Refining a nanobody against a SnoaL-like domain

The nanobody covered a mostly helical surface of a SnoaL-like domain from Corynebacterium, bordered by strands and loops and mixing nonpolar with charged side chains. All structures and binding effects here were computed, so read them as predictions rather than measurements.

Target: MNLSPDITPEGAGSIVNNSIRFDRSLAGSVEEIFEAVYAIMVSPDGTVDFHYGDDGNATGEVLTKDVPHTLVHTWSGPGLPVSTVTWKCGEGSIRLLHEGVVGDEAVEYAVCWHLTLDRLSGDTSDVDKLYQYYGHVA

Starting nanobody: DVQLVESGGGLVQPGGSLRLSCAASESTFSRFSRAWYRQGPGEQRELVAVIPMMGFIQYADSVKGRFTISRDNAKNMVYLLMSNLRPEDTAVYYCNRVRGTPWGQGTQVTVSS

A model of the two together, with the target as the first chain:
């Protein structure tokens, strides 16, 4: 049964088996979009991270940097197995594939990517509704 | 079984600061987003701040720039540093996972001159 349009958040991704996928349209050339993705995901020292506070953040390493189209990196949340994230950038478009994610944490990853993509596009979402949505479809 | 113990509330003057703490007793603490909620008299419980497992910290518009959420995964602790407090911030403050159950007792914050 399909969810109604009023329940599905704008730009929602999918959780299918052990993969999370997003496809978004957003303003920008492929070069601008790649630079924005790289700036969000990769610290100046070359590590892949989101950081807040002293610990508990996901980390990773860059595997492929094919400017301006593709960024592939590893990703591991606290106490979780290493997984792989692929960003594919195009003219006015971005695609994300996160492989190797299964279980209750898939919701956390999906909300994380949804909000990250919102930041890239200048959008906002109701966080409580995102958790509700992804918790329902996972 | 999840136990949530909020602390650090109290009576403070407008413009003052408080630091709330939340101890959680679950082994999967670090694998979930953590949040502070508040409930004023006669109000519904509202989301105040979220510190995700990963990704960007989120704040309600009413507290942006005044409140700071943080977490310490090694100690299973979540914190809320509240600055420049206003009477409108008076509420019982609760921590939880986003959309989690059950709830703790909460900690009362009263901002009054």
């Amino acid at each position: 049964m399909n969810l109604s349009p009023d329940i599905t958040p704008e730009g929602a991704g999918s959780i299918v088996n052990n993969s999370i996928r997003f496809d978004r349209s957003l303003a920008g050339s492929v070069e601008e979009i790649f630079e924005a993705v790289y700036a969000i995901m990769v610290s100046p020292d070359g590590t892949v991270d989101f950081h807040y506070g002293d610990d508990g953040n996901a980390t990773g390493e860059v595997l492929t940097k094919d400017v301006p189209h593709t960024l592939v990196h590893t990703w591991s949340g606290p106490g979780l197995p290493v997984s792989t994230v692929t960003w594919k950038c195009g003219e006015g478009s971005i695609r994300l594939l996160h492989e190797g994610v299964v279980g209750d944490e898939a919701v956390e990853y999906a909300v994380c990517w949804h909000l990250t993509l919102d930041r890239l596009s200048g959008d906002t979402s109701d966080v409580d509704k995102l958790y509700q949505y992804y918790g329902h479809v996972a | 079984d999840v136990q949530l113990v909020e602390s650090g509330g109290g009576l403070v003057q407008p413009g003052g600061s408080l630091r709330l703490s939340c101890a959680a007793s679950e082994s999967t603490f670090s694998r979930f987003s953590r949040a502070w909620y508040r409930q004023g008299p006669g109000e519904q419980r509202e989301l105040v701040a979220v510190i995700p497992m990963m990704g960007f910290i989120q704040y309600a518009d009413s507290v942006k720039g005044r409140f700071t959420i943080s977490r310490d995964n090694a100690k299973n602790m979540v914190y809320l540093l509240m600055s420049n407090l206003r009477p409108e911030d008076t509420a019982v403050y609760y921590c939880n996972r986003v959309r989690g159950t059950p709830w703790g007792q909460g900690t009362q914050v009263t901002v009054s001159s």

Numbering is sequential along each chain, with no antibody scheme. Each trial mutated the reference, the best design up to that point.

Trial 1. Met54→Phe, in CDR2, gave a better predicted interface than the starting design. Methionine had touched target Ala58, Trp75, Tyr109 and Cys112; phenylalanine gave up Ala58 but added Phe50 and Trp113. A flat, nonpolar ring plausibly suited this aromatic pocket. The variant became the reference.

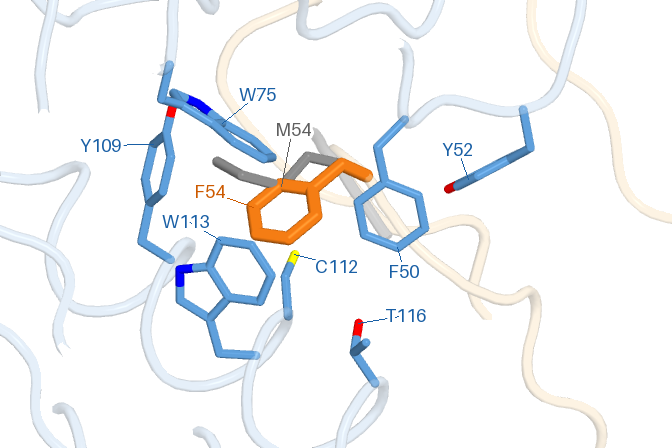
Met54→Phe near target Phe50, Trp75, Tyr109 and Trp113, with the old side chain gray, the new one orange and target residues blue. Dashes in these pictures mark polar contacts in a single prediction; the text counts only contacts that most of the models share.

Trial 2. With Ser33→Met in CDR1 and Ile51→Leu, Gly55→Arg and Ile57→Tyr in CDR2, the variant was predicted to bind far worse. Methionine lost serine's hydrogen bonds to target Glu108, Arg55 only grazed the surface, and the nanobody shifted. Tyr57 gained a hydrogen bond to target Asp54, but the set was dropped, with no single mutation identifiable as the cause.

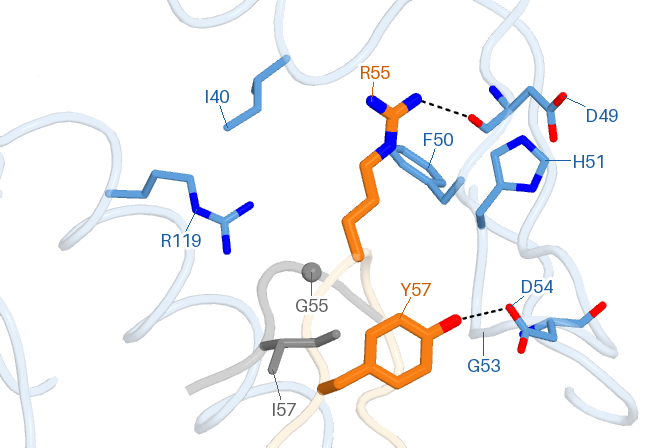
Gly55→Arg and Ile57→Tyr near target Ile40, Asp49, Phe50 and Asp54.

Trial 3. The predicted consequence of Ile51→Glu was weakened binding. Both side chains lay against target Tyr52, but binder Phe56 lost target Thr116 and binder Gln58 lost Leu115. A charge in this nonpolar spot may have unsettled CDR2. Isoleucine stayed.

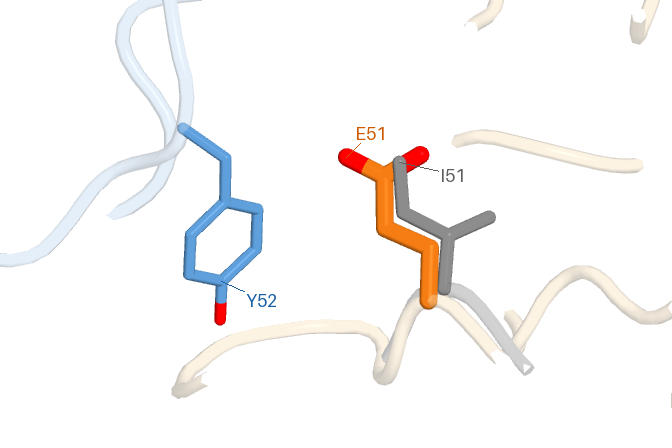
Ile51→Glu beside target Tyr52.

Trial 4. Ser30→Gln, Ile51→Asn, Phe56→Gly and, in CDR3, Val98→Ile made the modelled binder less sticky. Phe56 had covered target Ile40, Thr116 and Arg119, whereas glycine merely brushed Leu115. Asn51 let go of target Tyr52 and Ile98 of Val127, though Gln30 settled on Pro78. Lost nonpolar packing probably contributed, and the reference stood.

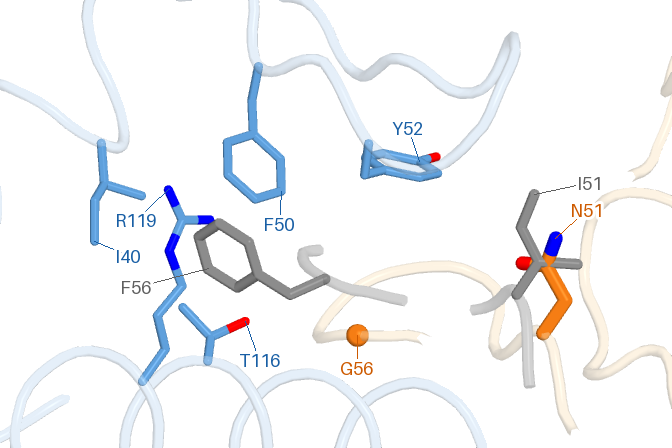
Phe56→Gly and Ile51→Asn near target Ile40, Tyr52, Thr116 and Arg119.

Trial 5. In the model, Pro52→Lys, Phe54→Gln, Gly55→Glu and Val98→Ile left the nanobody far worse at binding. In a shifted pose, Lys52 formed a salt bridge with target Glu108 and Glu55 with Arg119, but Gln54 lay outside the aromatic pocket. Exposed charge pairs compete with water and may have been poor compensation for a buried ring. Nothing was kept.

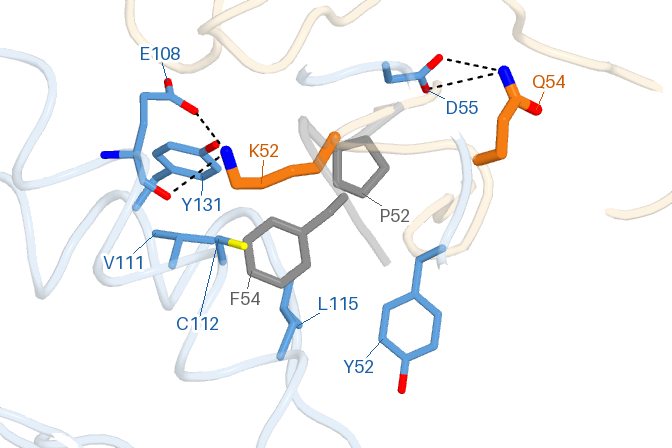
Phe54→Gln and Pro52→Lys near target Tyr52, Asp55 and Glu108, with the old binder laid onto the new pose.

Trial 6. The interface computed for Pro52→Tyr with Phe56→Tyr was better than the reference's. Proline had touched only target Tyr52; its replacement reached Val111, Leu115, Val127 and Tyr131 on the helical face. Binder Tyr56 still lay against target Thr116 and Arg119, and added a hydrogen bond to Thr116. Either change could have helped, and both were carried forward.

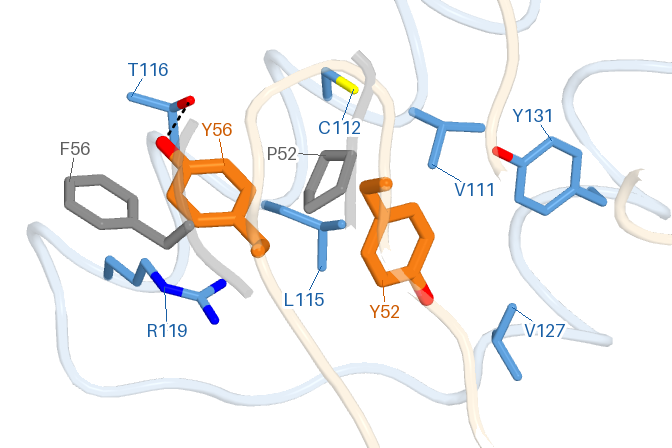
Phe56→Tyr and Pro52→Tyr near target Leu115, Thr116, Val127 and Tyr131.

Trial 7. The variant carrying Phe32→Val and Tyr56→Pro was expected to bind worse. Valine kept target Glu108 but lost Glu105, while proline kept Leu115 and Arg119 but lost Thr116 and its hydrogen bond. The smaller side chains probably covered the helix less well, and neither was retained.

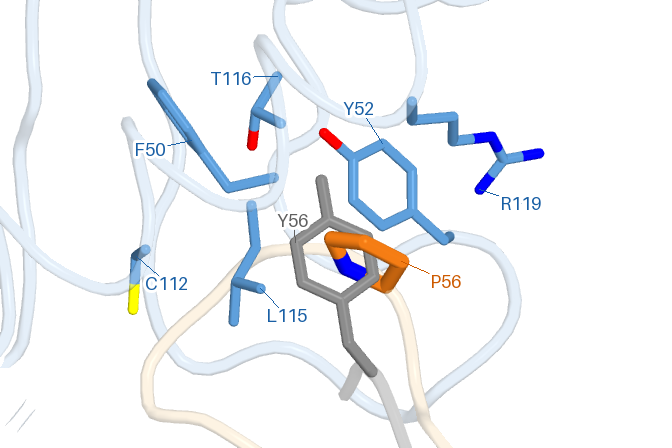
Tyr56→Pro near target Tyr52, Leu115, Thr116 and Arg119.

Trial 8. Ser33→Asn and Tyr56→Asn together greatly weakened predicted binding. Asn33 preserved the hydrogen bonds to target Glu108 and Tyr131 and added another to Glu108. Asn56, however, abandoned Leu115, Thr116 and Arg119 for target Tyr52. That made the missing ring the likelier cause, though it was not tested alone. The reference was unchanged.

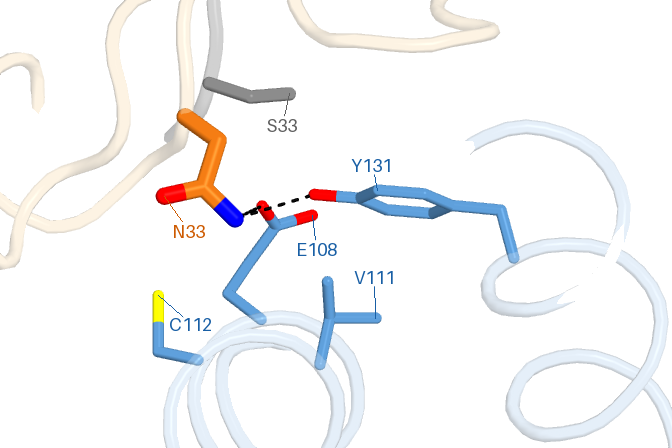
Ser33→Asn near target Glu108 and Tyr131.

Trial 9. Phe32→Trp with Phe54→His rendered the nanobody far less sticky in the prediction. Phe32 had rested on target Glu105 and Glu108, and Phe54 in the aromatic pocket, but the variant had no reliable placement from which to read contacts. Tryptophan's bulk or histidine's polarity might have interfered. Both were discarded.

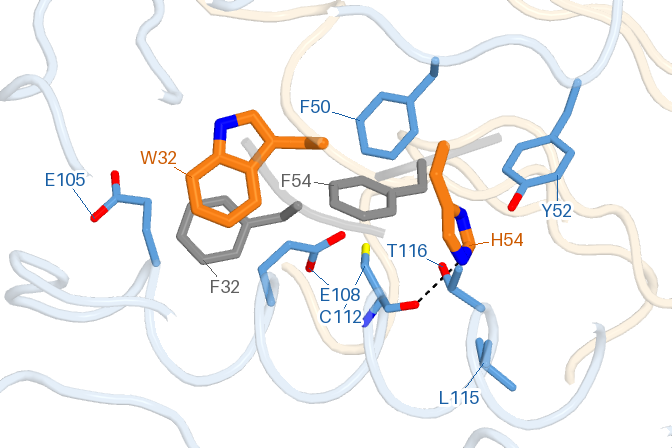
Phe54→His and Phe32→Trp with target Phe50, Glu105, Glu108 and Cys112.

Trial 10. Val50→Ala, Tyr52→Leu, Met53→Leu and Tyr56→Phe appeared to leave the modelled nanobody better at binding. Ala50 largely withdrew from target Val127, while binder Gln58 gained contact with it and hydrogen-bonded to its backbone. Leu52 exchanged target Val111 and Leu115 for Cys112, Leu53 exchanged Cys112 for Tyr52, and Phe56 lost the Thr116 hydrogen bond but reached Cys112. The trimmed loop may have seated more snugly. All four entered the reference.

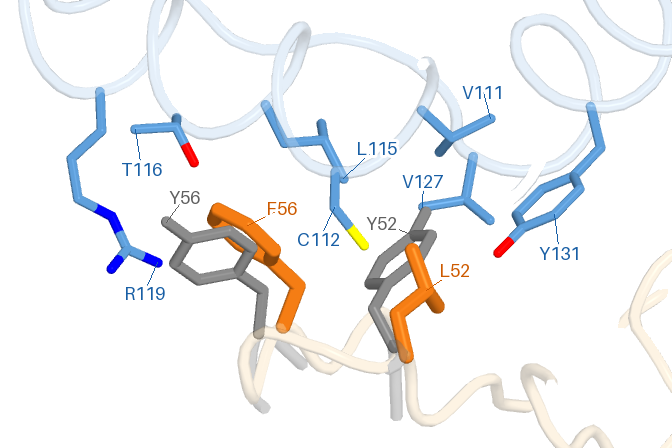
Tyr52→Leu and Tyr56→Phe near target Cys112, Leu115, Thr116 and Val127.

Trial 11. The predicted interface for Val98→Ser was worse than the reference's. Serine kept target Tyr131 but lost Val127, and neighbouring binder Arg99 lost its salt bridge to Asp128 and its packing on Tyr131 and Gln132. Valine, which stayed, seemed both to supply nonpolar contact and to position CDR3.

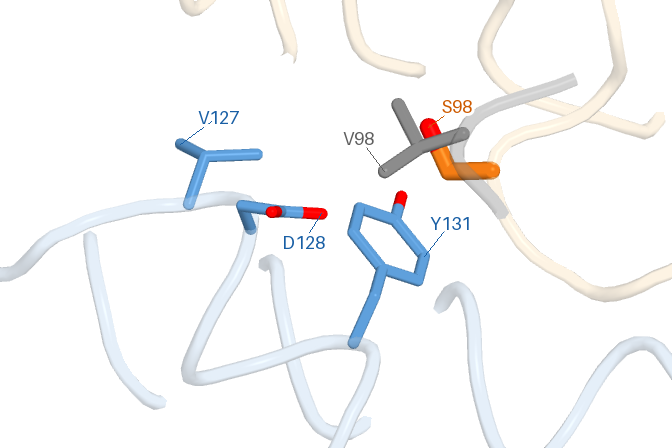
Val98→Ser near target Val127, Asp128 and Tyr131.

Trial 12. With Leu53→Met and Phe56→Tyr, the variant was predicted to bind about the same. Methionine traded target Tyr52 for Cys112, and tyrosine restored the Thr116 hydrogen bond, while binder Ser33 lost one to Glu108. The reference stood. Since undoing these two mutations cost nothing evident, the gain in trial 10 probably came from positions 50 and 52.

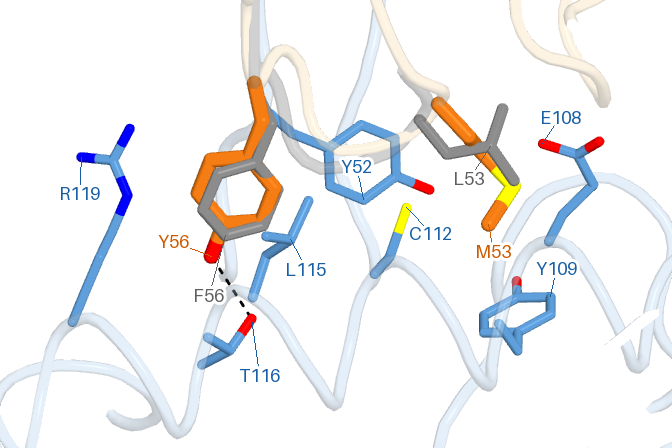
Phe56→Tyr and Leu53→Met near target Tyr52, Tyr109, Cys112 and Thr116.

Trial 13. The computed consequence of Arg31→Thr, Phe32→His, Leu53→Ile and Phe54→Tyr was weakened binding. Thr31 replaced a salt bridge to target Glu105 with a hydrogen bond, His32 lost Asp104 and Glu105, and Ile53 lost Tyr52. Tyr54 hydrogen-bonded to target Trp75 but no longer touched Trp113. Several modest losses may have added up, and the set was dropped.

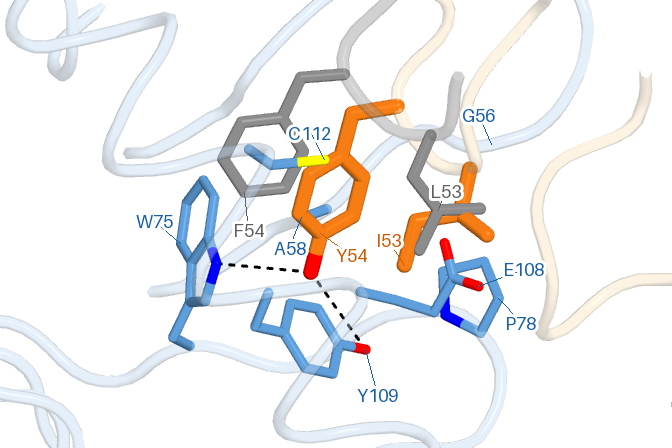
Phe54→Tyr and Leu53→Ile near target Ala58, Trp75, Glu108 and Tyr109.

Trial 14. Phe54→Met made the modelled binder no more or less sticky. Methionine kept the pocket contacts except target Phe50, now including Trp113, which it had missed in the starting design. The ring's advantage in trial 1 therefore seemed to depend on the surrounding loop. Phenylalanine remained.

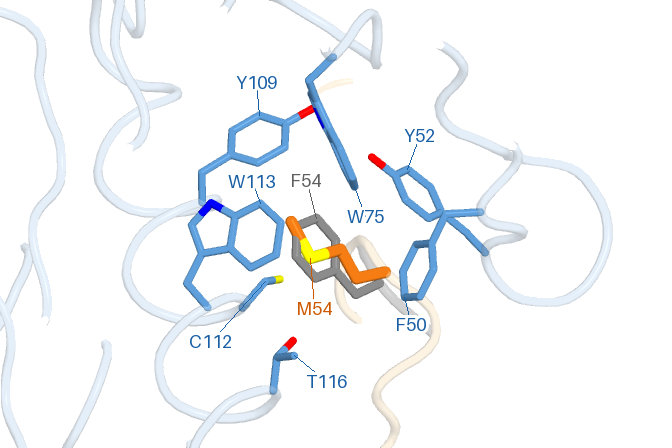
Phe54→Met near target Phe50, Trp75, Tyr109 and Trp113.

Trial 15. In this model, Leu52→Tyr left the nanobody far worse at binding. Tyrosine kept target Val127 and Tyr131 but lost Cys112, as did binder Phe56, and binder Gln58 lost its hold on Ser125 and Asp126. Tyrosine had been part of the gain in trial 6, but with different neighbours; here its bulk may have propped CDR2 away from the target. Leucine stayed.

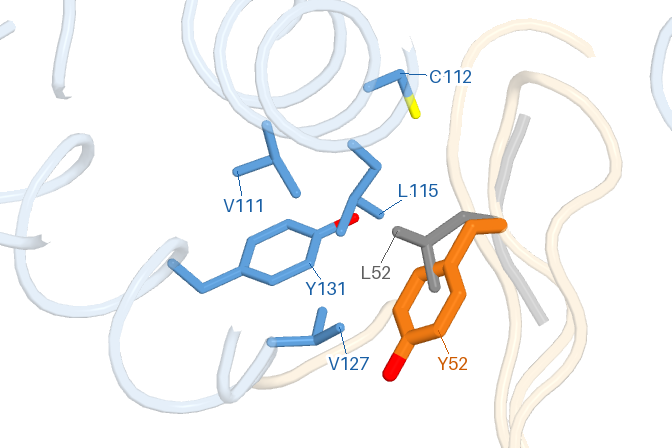
Leu52→Tyr near target Cys112, Val127 and Tyr131.

Trial 16. The predicted interface for Leu53→Gln, Phe54→Arg, Gln58→Arg and Arg99→Ile was far worse than the reference's. The variant could not be placed with confidence, so its contacts were unknown. The mutations put polar or charged groups where nonpolar ones had met target Tyr109, and removed the partners of Asp128 and the Ser125 and Val127 backbone. Any of these could have mattered, and none was kept.

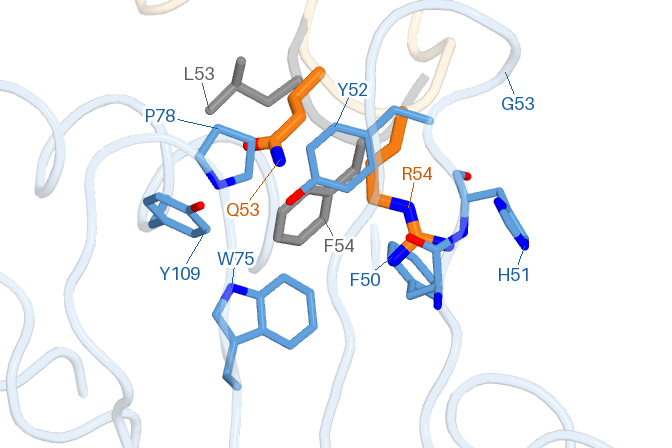
Phe54→Arg and Leu53→Gln near target Phe50, Tyr52, Trp75 and Tyr109, with the variant laid onto the earlier design's pose.

The best design came from trial 10. It differed from the start by Val50→Ala, Pro52→Leu, Met53→Leu and Met54→Phe, and was predicted to bind far better, through a confidently modelled interface.

Final nanobody: DVQLVESGGGLVQPGGSLRLSCAASESTFSRFSRAWYRQGPGEQRELVAAILLFGFIQYADSVKGRFTISRDNAKNMVYLLMSNLRPEDTAVYYCNRVRGTPWGQGTQVTVSS

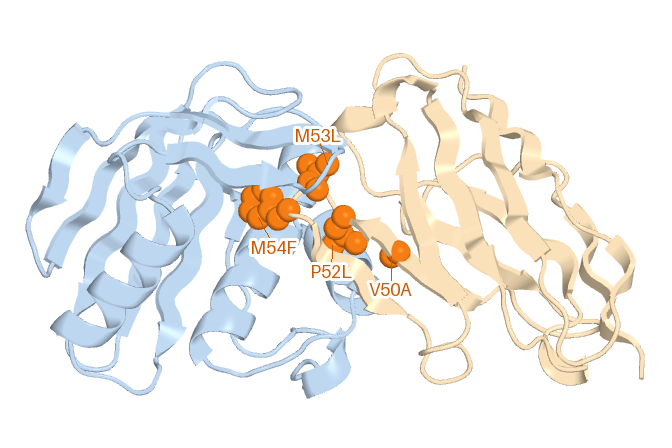
The final complex, with the target pale blue, the binder pale orange and side chains that differ from the start as orange spheres.

Against this target, the predictions favored a nonpolar CDR2 at the centre of the interface. Binder position 54 suited phenylalanine, or methionine in the final loop, in the pocket around target Trp75, Tyr109 and Trp113. Position 56 suited an aromatic ring over Leu115, Thr116 and Arg119, and position 53 leucine or methionine against Glu108 and Tyr109. With alanine at 50, position 52 preferred leucine to tyrosine between target Cys112, Val127 and Tyr131.

Around this core, the favored design kept Ile51 and Val98, with Phe32 lying along the helix. Its polar contacts paired binder Arg31 with target Glu105, Ser33 with Glu108, Gln58 with the Ser125 and Val127 backbone, and Arg99 with Asp128, though none of these four was mutated alone. The predictions argued against a charge at 51 or serine at 98 and, from combined mutations only, against polar residues at 54 or small ones at 56. New hydrogen bonds and salt bridges did not appear to make up for lost nonpolar packing.